Client: The target is a PadR-like family transcriptional regulator from Halobacteria: MDDLTGFQRDILYVIAGGDQLNGLAIKAELEDYYETEVHHGRLYPNLDTLGNKGLIEKGEVDRRSNYYALMARGQREIKARQAWEEQYIALSTGESTAEESTDEDEGGDDTKTESTGGELAE

The starting antibody Fv, numbered sequentially along each chain, is: VH: QVQLVQSGAEVKKPGASVKVSCKASGYIFTFSVMHWVRQAPGQGLEWMGRIIIQTNRKKYAPRLQDRVTMTRDTSTSTVYMELSSLRSEDTAVYYCARIYENEYEYSDYWGQGTTVTVSS VL: DVVMTQSPLSLPVTLGQPASISCKSSQSVVDSEGYTYLNWFQQRPGQSPRRLIYELSNRLSGVPDRFSGSGSGTDFTLKISRVEAEDVGVYYCMQSLRGPYTFGQGTRLEIK

Backbone model:
Amino acid sequence: MDDLTGFQRDILYVIAGGDQLNGLAIKAELEDYYETEVHHGRLYPNLDTLGNKGLIEKGEVDRRSNYYALMARGQREIKARQAWEEQYIALSTGESTAEESTDEDEGGDDTKTESTGGELAE
Amino acid sequence: QVQLVQSGAEVKKPGASVKVSCKASGYIFTFSVMHWVRQAPGQGLEWMGRIIIQTNRKKYAPRLQDRVTMTRDTSTSTVYMELSSLRSEDTAVYYCARIYENEYEYSDYWGQGTTVTVSS
Amino acid sequence: DVVMTQSPLSLPVTLGQPASISCKSSQSVVDSEGYTYLNWFQQRPGQSPRRLIYELSNRLSGVPDRFSGSGSGTDFTLKISRVEAEDVGVYYCMQSLRGPYTFGQGTRLEIK
Repeated sequence: MDDLTGFQRDILYVIAGGDQLNGLAIKAELEDYYETEVHHGRLYPNLDTLGNKGLIEKGEVDRRSNYYALMARGQREIKARQAWEEQYIALSTGESTAEESTDEDEGGDDTKTESTGGELAE
Repeated sequence: QVQLVQSGAEVKKPGASVKVSCKASGYIFTFSVMHWVRQAPGQGLEWMGRIIIQTNRKKYAPRLQDRVTMTRDTSTSTVYMELSSLRSEDTAVYYCARIYENEYEYSDYWGQGTTVTVSS
Repeated sequence: DVVMTQSPLSLPVTLGQPASISCKSSQSVVDSEGYTYLNWFQQRPGQSPRRLIYELSNRLSGVPDRFSGSGSGTDFTLKISRVEAEDVGVYYCMQSLRGPYTFGQGTRLEIK
């Protein structure tokens, strides 16, 4: 994980949250997060780098369609990174746990947006 | 042979909804992105949004986001676009378009278009 | 939204002569990697649109080499080196960098 660029790490998380994602699906998930286009000329070389590091596998469905999935090493590295990150995330979210208004309760609300890879088609 | 075949023409009254279908064949449906584009009579093209088939994620044009819903059925290889609270200015031809790219190529396919007429 | 402005809106051309269509964007359509998300579409009478050019100057498969795209910054041009009868139709530029994707108003190309 520490030898990856931020972009490569984002790719790895997107793949982890999905089920044998095609490159178009990975691209679109990143574009939704970044709110700008991600060029295939940037994406595919970085997918190759992740594959060469043994973190993901590239499978072929036909000559023009590939899917990407975590390998065992990729799964282990994500779990280790998540455990490390959790030490710091609780401090960040603890600053503003106030409720969003209106009920008899006092305090504010903190709305978290969490990307989990969500609902999958297929 | 890649094909996108859309449902037939519709006539609707203001305030109603319309659901246009786009049936895909000749490629791996789940590894695709489907866009919707409309064209009012005598006017230009307007992008409405797109759906990522594999993940079911959608992005809609802000002008339409309160009224448009895109869905897909992977068992029938069909995408749907539903537009609610129809107005006369929604009278248009509605196109589905599949964008396909891999590392080295672009290849686009368009449906034949579906005429939706909104009149009182 | 990024506004795309085409000129001319009507373009009568003599068969066999060149045609040139201008498109201007209200914002840059170039990403941080230097890719230009400028597309050109053609719509022949009674047909669905089709893309001719992607990323400024790249022709899609099956698009004749008499079509070429160019430009920089916010100013773009589609050229047809020698207009043929089958080129009659409406041409649109479109940006695909920022959502929502936006088209120009269209340029109607007609044979004189």

Consultant: Every structure and binding effect here, however plausible, is predicted rather than measured.

Client: What does HC R57T/N102D do? HC Arg57 forms a salt bridge with target Glu29, while HC Asn102 grazes target His40, Tyr44 and Arg64.

Consultant: Predicted binding is essentially unchanged, so the starting design remains the current lead. The threonine hydrogen-bonds to target Glu29, perhaps compensating for the bridge, and the aspartate stays peripheral.

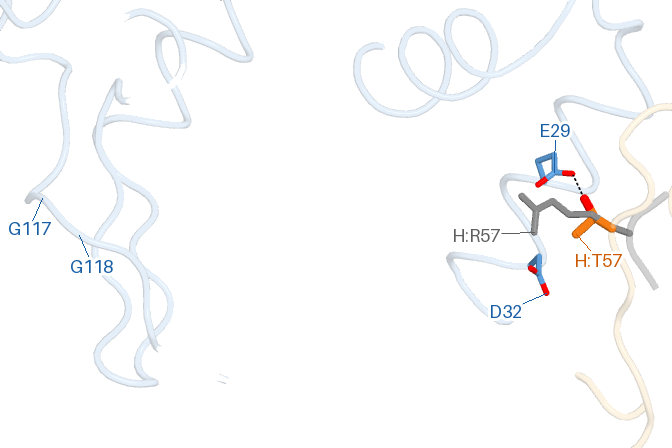
HC R57T near target Glu29 and Asp32, with the old side chain gray, the new one orange and the target blue. Each close-up shows one of several predicted models, with close polar atoms joined by dashes; the description keeps to bonds found in a majority of the models.

Client: And HC Q54W/E101H? HC Gln54 hydrogen-bonds to the target backbone at Gln20 and Asn22, and HC Glu101 pairs with target Lys27.

Consultant: This is a far poorer predicted binder. The tryptophan lies against target Asp19 and Leu21, the histidine against target Leu24, Lys27 and His40, and the antibody shifts. Packing apparently cannot replace the lost polar bonds.

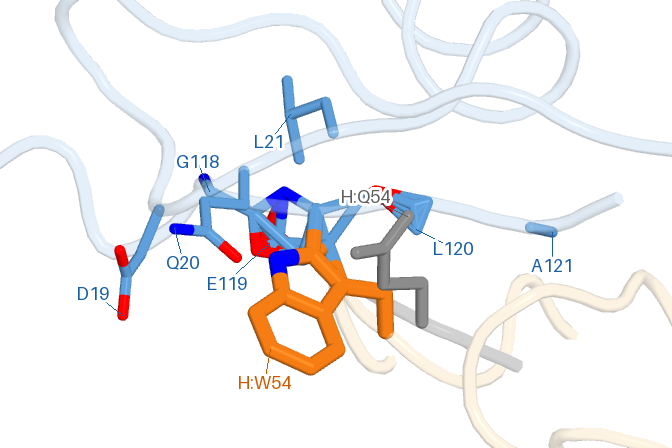
HC Q54W near target Asp19, Gln20 and Leu21.

Client: What about HC N102D with LC Y37F? LC Tyr37 rests against target Glu37 and His39.

Consultant: The pair is computed to be neutral and is not kept. Phenylalanine preserves both contacts, suggesting the hydroxyl is dispensable, and the aspartate again hardly reaches the target.

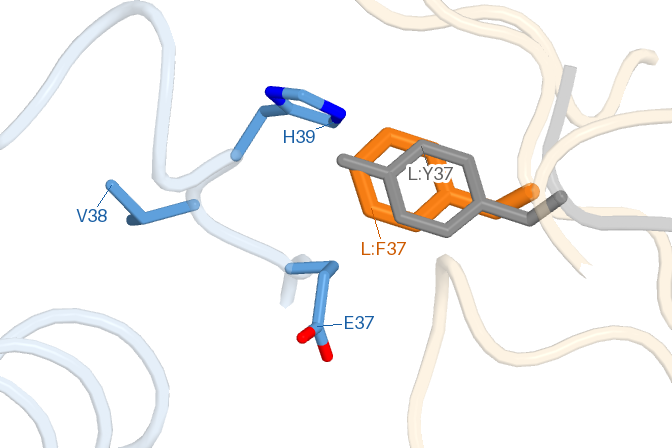
LC Y37F near target Glu37 and His39.

Client: Suppose that tyrosine and the backbone-binding glutamine change together, as HC Q54N with LC Y37H?

Consultant: That candidate is less likely to bind, by the model. The histidine adds a hydrogen bond to target Glu37, but the shorter asparagine bonds to the target backbone at Asp19 instead of Gln20 and Asn22. Glutamine's reach may matter.

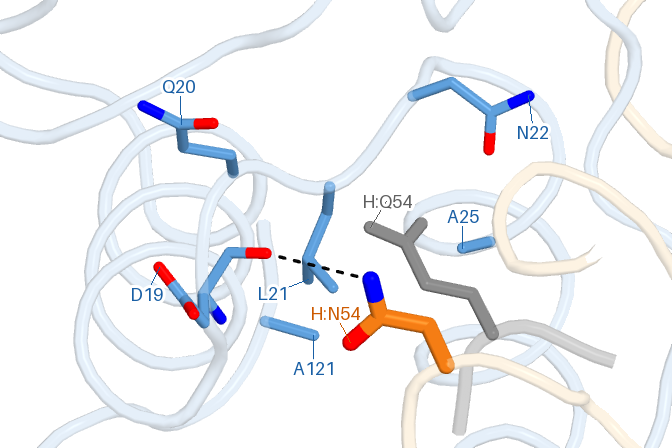
HC Q54N near target Asp19, Gln20 and Asn22.

Client: How does LC Y35D/Y101A fare? LC Tyr35 touches target His39, and LC Tyr101 hydrogen-bonds to target Glu37.

Consultant: It is computed to be strongly unfavorable. The aspartate still meets target His39, but the alanine loses contact and the antibody moves. Both rings may help seat this target loop.

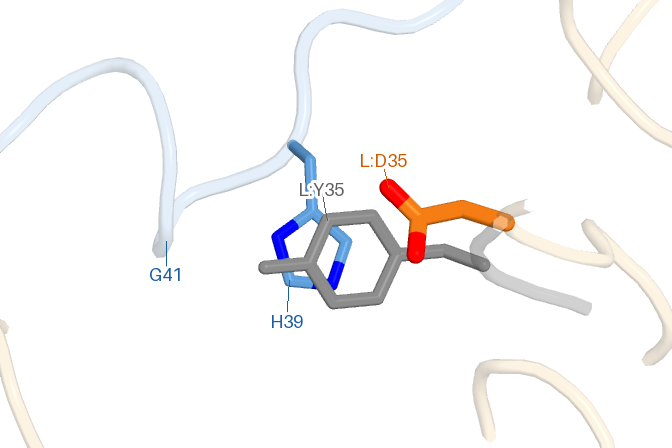
LC Y35D near target His39 and Gly41.

Client: And lysines for those same tyrosines, LC Y35K/Y101K?

Consultant: They give a poorer predicted binder. LC Lys35 retains target His39, but LC Lys101 only brushes target Glu37, and the pose changes again. Complementary charge alone seems insufficient here.

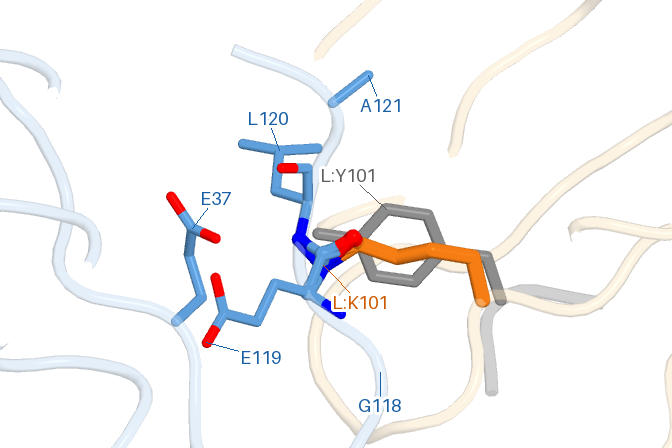
LC Y101K near target Glu37.

Client: What of HC Q54L/Y100Q? Besides the backbone-binding glutamine, it replaces HC Tyr100, which leans on target Arg64.

Consultant: By the model, binding is less likely. The leucine touches target Leu21, HC Gln100 makes no lasting contact, and in the altered pose HC Thr55 loses its hydrogen bond to target Glu29. Leucine's side chain cannot hydrogen-bond, which plausibly contributes.

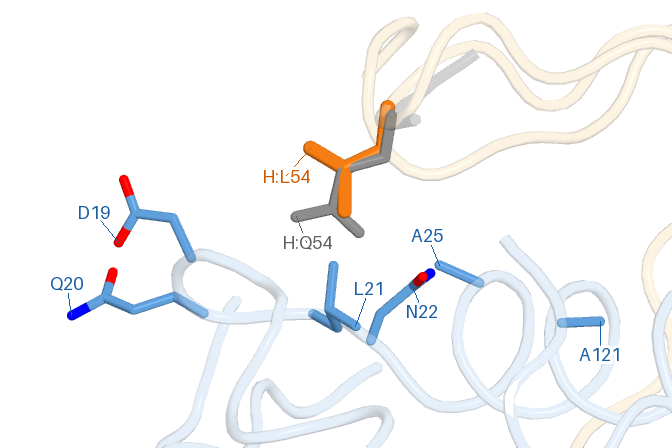
HC Q54L near target Gln20, Leu21 and Asn22.

Client: Next is HC E101S with LC G99R. HC Glu101 bridges to target Lys27, while LC Gly99 has no stable contact.

Consultant: This is a better predicted binder and becomes the current lead. The arginine forms salt bridges with target Glu31 and Glu37, the serine skims target Leu24 and His40, and HC Tyr106 gains a hydrogen bond to target His39. Engaging that acidic pair probably outweighs the lost bridge, though neither mutation is isolated.

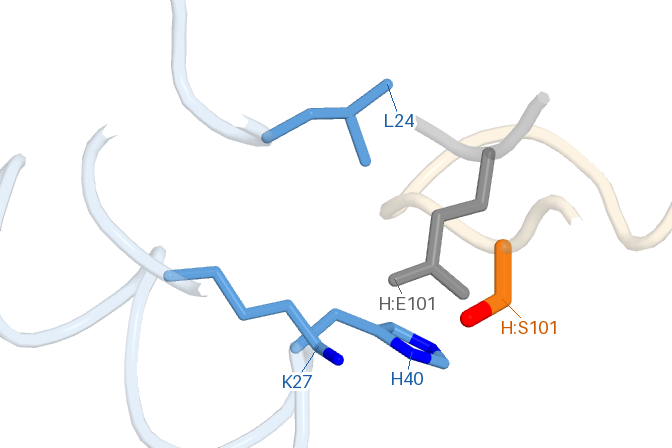
HC E101S near target Leu24, Lys27 and His40.

Client: Then HC Y106G with LC Y37R? HC Tyr106 contacts target His39 and His40, and LC Tyr37 target Glu37 and His39.

Consultant: The combination is computed to be unfavorable. The arginine bridges to target Glu37, but the glycine contacts nothing and neighboring contacts rearrange. Losing aromatic packing around the histidines may cost more than the bridge returns.

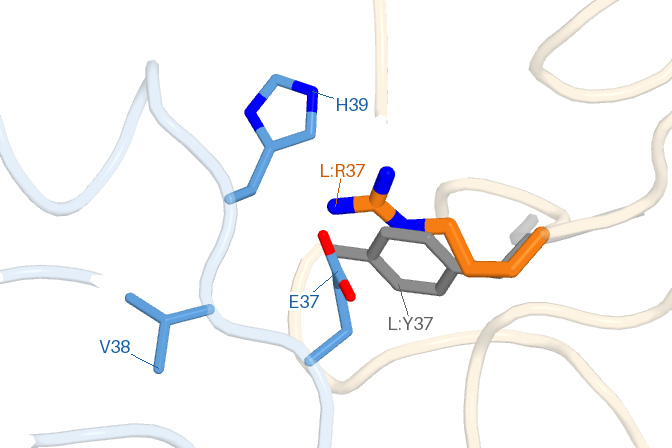
LC Y37R near target Glu37 and His39.

Client: What happens with HC E103R/E105G? HC Glu103 sits against target Tyr44, and HC Glu105 pairs with target Arg64.

Consultant: Binding becomes more likely, by the model, making this the current lead. The arginine keeps target Tyr44 and bridges to target Asp48, despite target Lys58 nearby. The glycine gives up its predecessor's bridge. Either the new charge pair or a more flexible loop could be responsible.

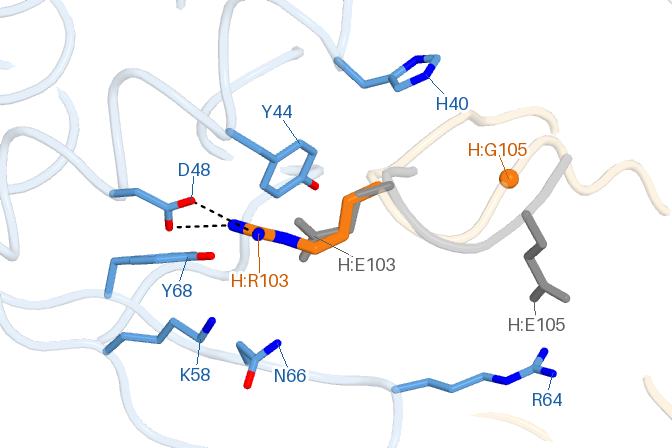
HC E103R/E105G near target Tyr44, Asp48, Lys58 and Arg64.

Client: And HC N102I with LC Y35V? HC Asn102 now touches target Tyr44, and LC Tyr35 still meets target His39.

Consultant: The result is a much poorer predicted binder. The valine retains target His39, but the isoleucine loses contact, and the antibody shifts, giving up heavy-chain interactions with target His40, Tyr44 and Val61. Either branched side chain might disturb how the loops sit.

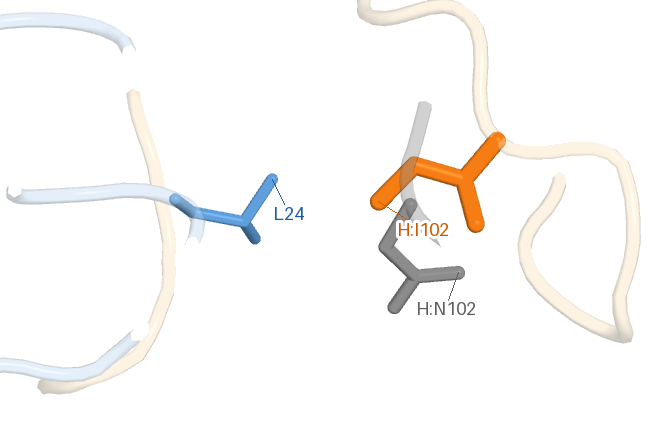
HC N102I near target Leu24, with the old binder overlaid on the new pose.

Client: How about HC F31T/R50F? HC Phe31 nestles among target Asn22, Val61 and Ser65, and HC Arg50 bridges to target Asp32.

Consultant: It is far less likely to bind, by the model. The threonine keeps only target Val61, and HC Phe50 finds no partner. Two anchors seem to go at once, in unknown shares of the cost.

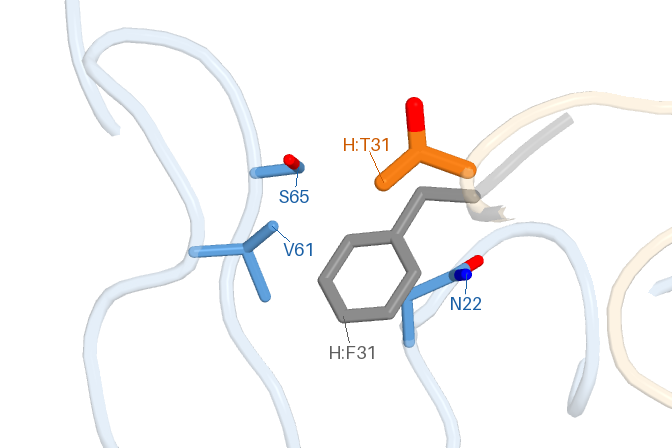
HC F31T near target Asn22, Val61 and Ser65, with the old binder overlaid on the new pose.

Client: What about HC N102D with LC R99G? The asparagine contacts target Tyr44, and the arginine target Glu31 and Glu37.

Consultant: That is computed to be unfavorable. The aspartate keeps its packing and gains a bridge to target Arg64, while the glycine loses both of the arginine's bridges. Since earlier candidates carrying HC N102D are neutral, removing the arginine is the likelier cause.

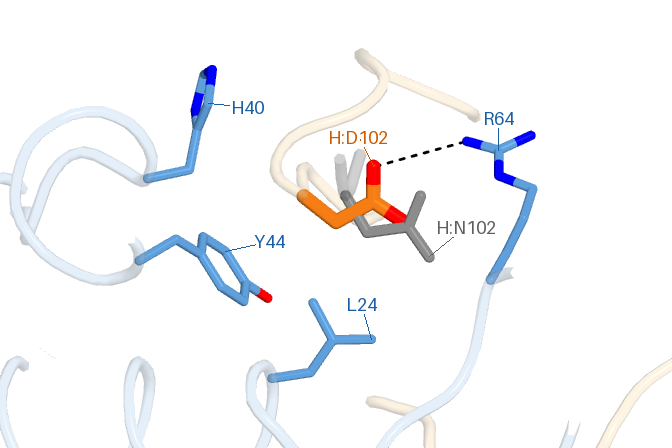
HC N102D near target Tyr44 and Arg64.

Client: And HC Y100D/R103E? HC Tyr100 now lies on target Leu24, while HC Arg103 pairs with target Asp48 close to target Lys58.

Consultant: This candidate is a better predicted binder and takes over as the current lead. The restored glutamate keeps target Tyr44 and bridges to target Lys58. The aspartate scarcely reaches target Leu24, which HC Val33 and Asn102 now cover. Relieved repulsion, repacking or both may explain the gain.

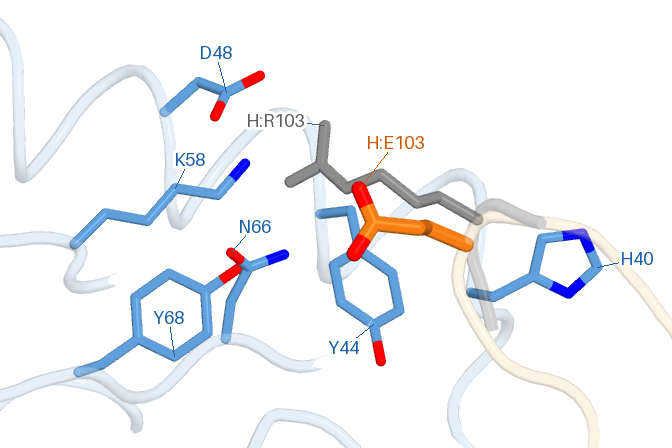
HC R103E near target Tyr44, Asp48 and Lys58.

Client: What does HC F31V/D100F do? The phenylalanine spans target Asn22, Val61 and Ser65, and the aspartate grazes target Leu24.

Consultant: It makes binding less likely, by the model. The valine holds only target Asn22, and HC Phe100 takes over target Leu24 from HC Val33 and Asn102. The new ring seems merely to exchange contacts, while the smaller valine sacrifices some.

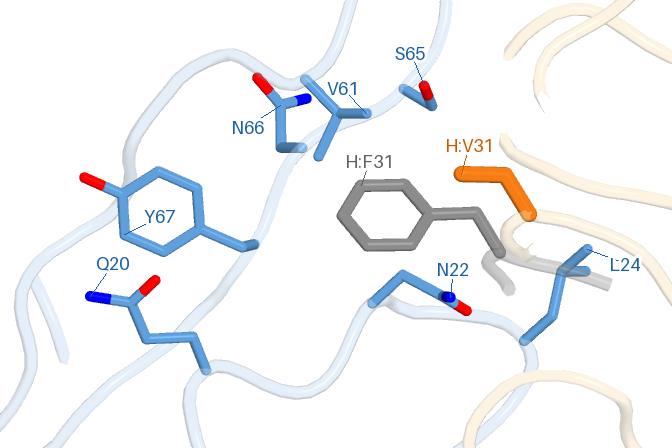
HC F31V near target Asn22, Val61 and Ser65.

Client: And HC R57K/S101Y? HC Arg57 bridges to target Glu29, and HC Ser101 now hydrogen-bonds to target His40.

Consultant: The pair yields a poorer predicted binder. Lysine preserves the bridge, but the tyrosine meets target His40 without the hydrogen bond, and HC Val33 leaves target Leu24. Bulk at HC 101 is a plausible cause.

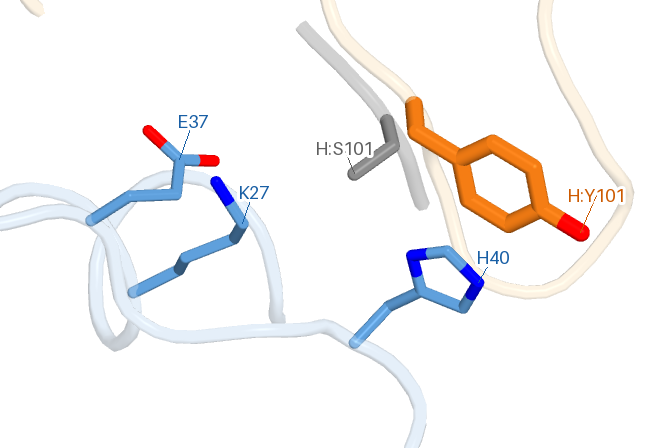
HC S101Y near target Lys27, Glu37 and His40.

Client: Which design comes out best overall?

Consultant: The current lead, carrying HC Y100D/E101S/E105G and LC G99R, is a far better predicted binder than the start, with a confidently modelled interface: VH: QVQLVQSGAEVKKPGASVKVSCKASGYIFTFSVMHWVRQAPGQGLEWMGRIIIQTNRKKYAPRLQDRVTMTRDTSTSTVYMELSSLRSEDTAVYYCARIDSNEYGYSDYWGQGTTVTVSS VL: DVVMTQSPLSLPVTLGQPASISCKSSQSVVDSEGYTYLNWFQQRPGQSPRRLIYELSNRLSGVPDRFSGSGSGTDFTLKISRVEAEDVGVYYCMQSLRRPYTFGQGTRLEIK

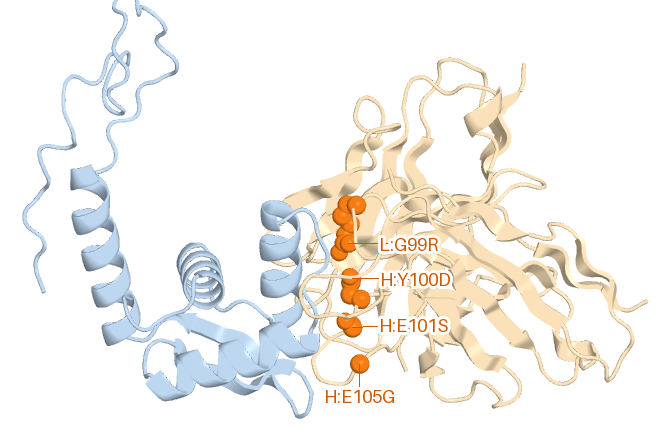
The final complex, with the target pale blue, the binder pale orange and side chains that differ from the start as orange spheres.

Client: So what does this target want from a binder?

Consultant: The predictions favor positive charge facing its acidic stretch: LC Arg99 for target Glu31 and Glu37, and HC Arg50 for target Asp32. Target Glu29 appears to accept arginine or threonine at HC 57. They also favor HC Gln54 against the target backbone, HC Phe31 over target Asn22, Val61 and Ser65, and aromatic rings at LC 35 and 37 beside target His39.

In the third heavy-chain loop, they lean toward smaller residues, namely HC Asp100, Ser101 and Gly105, with HC Glu103 facing target Lys58. They argue against bulk at HC 101, replacing HC Gln54, and removing the rings at HC 31 or 106 and LC 35, 37 or 101. Because the mutations come in pairs, each single-position preference remains an inference.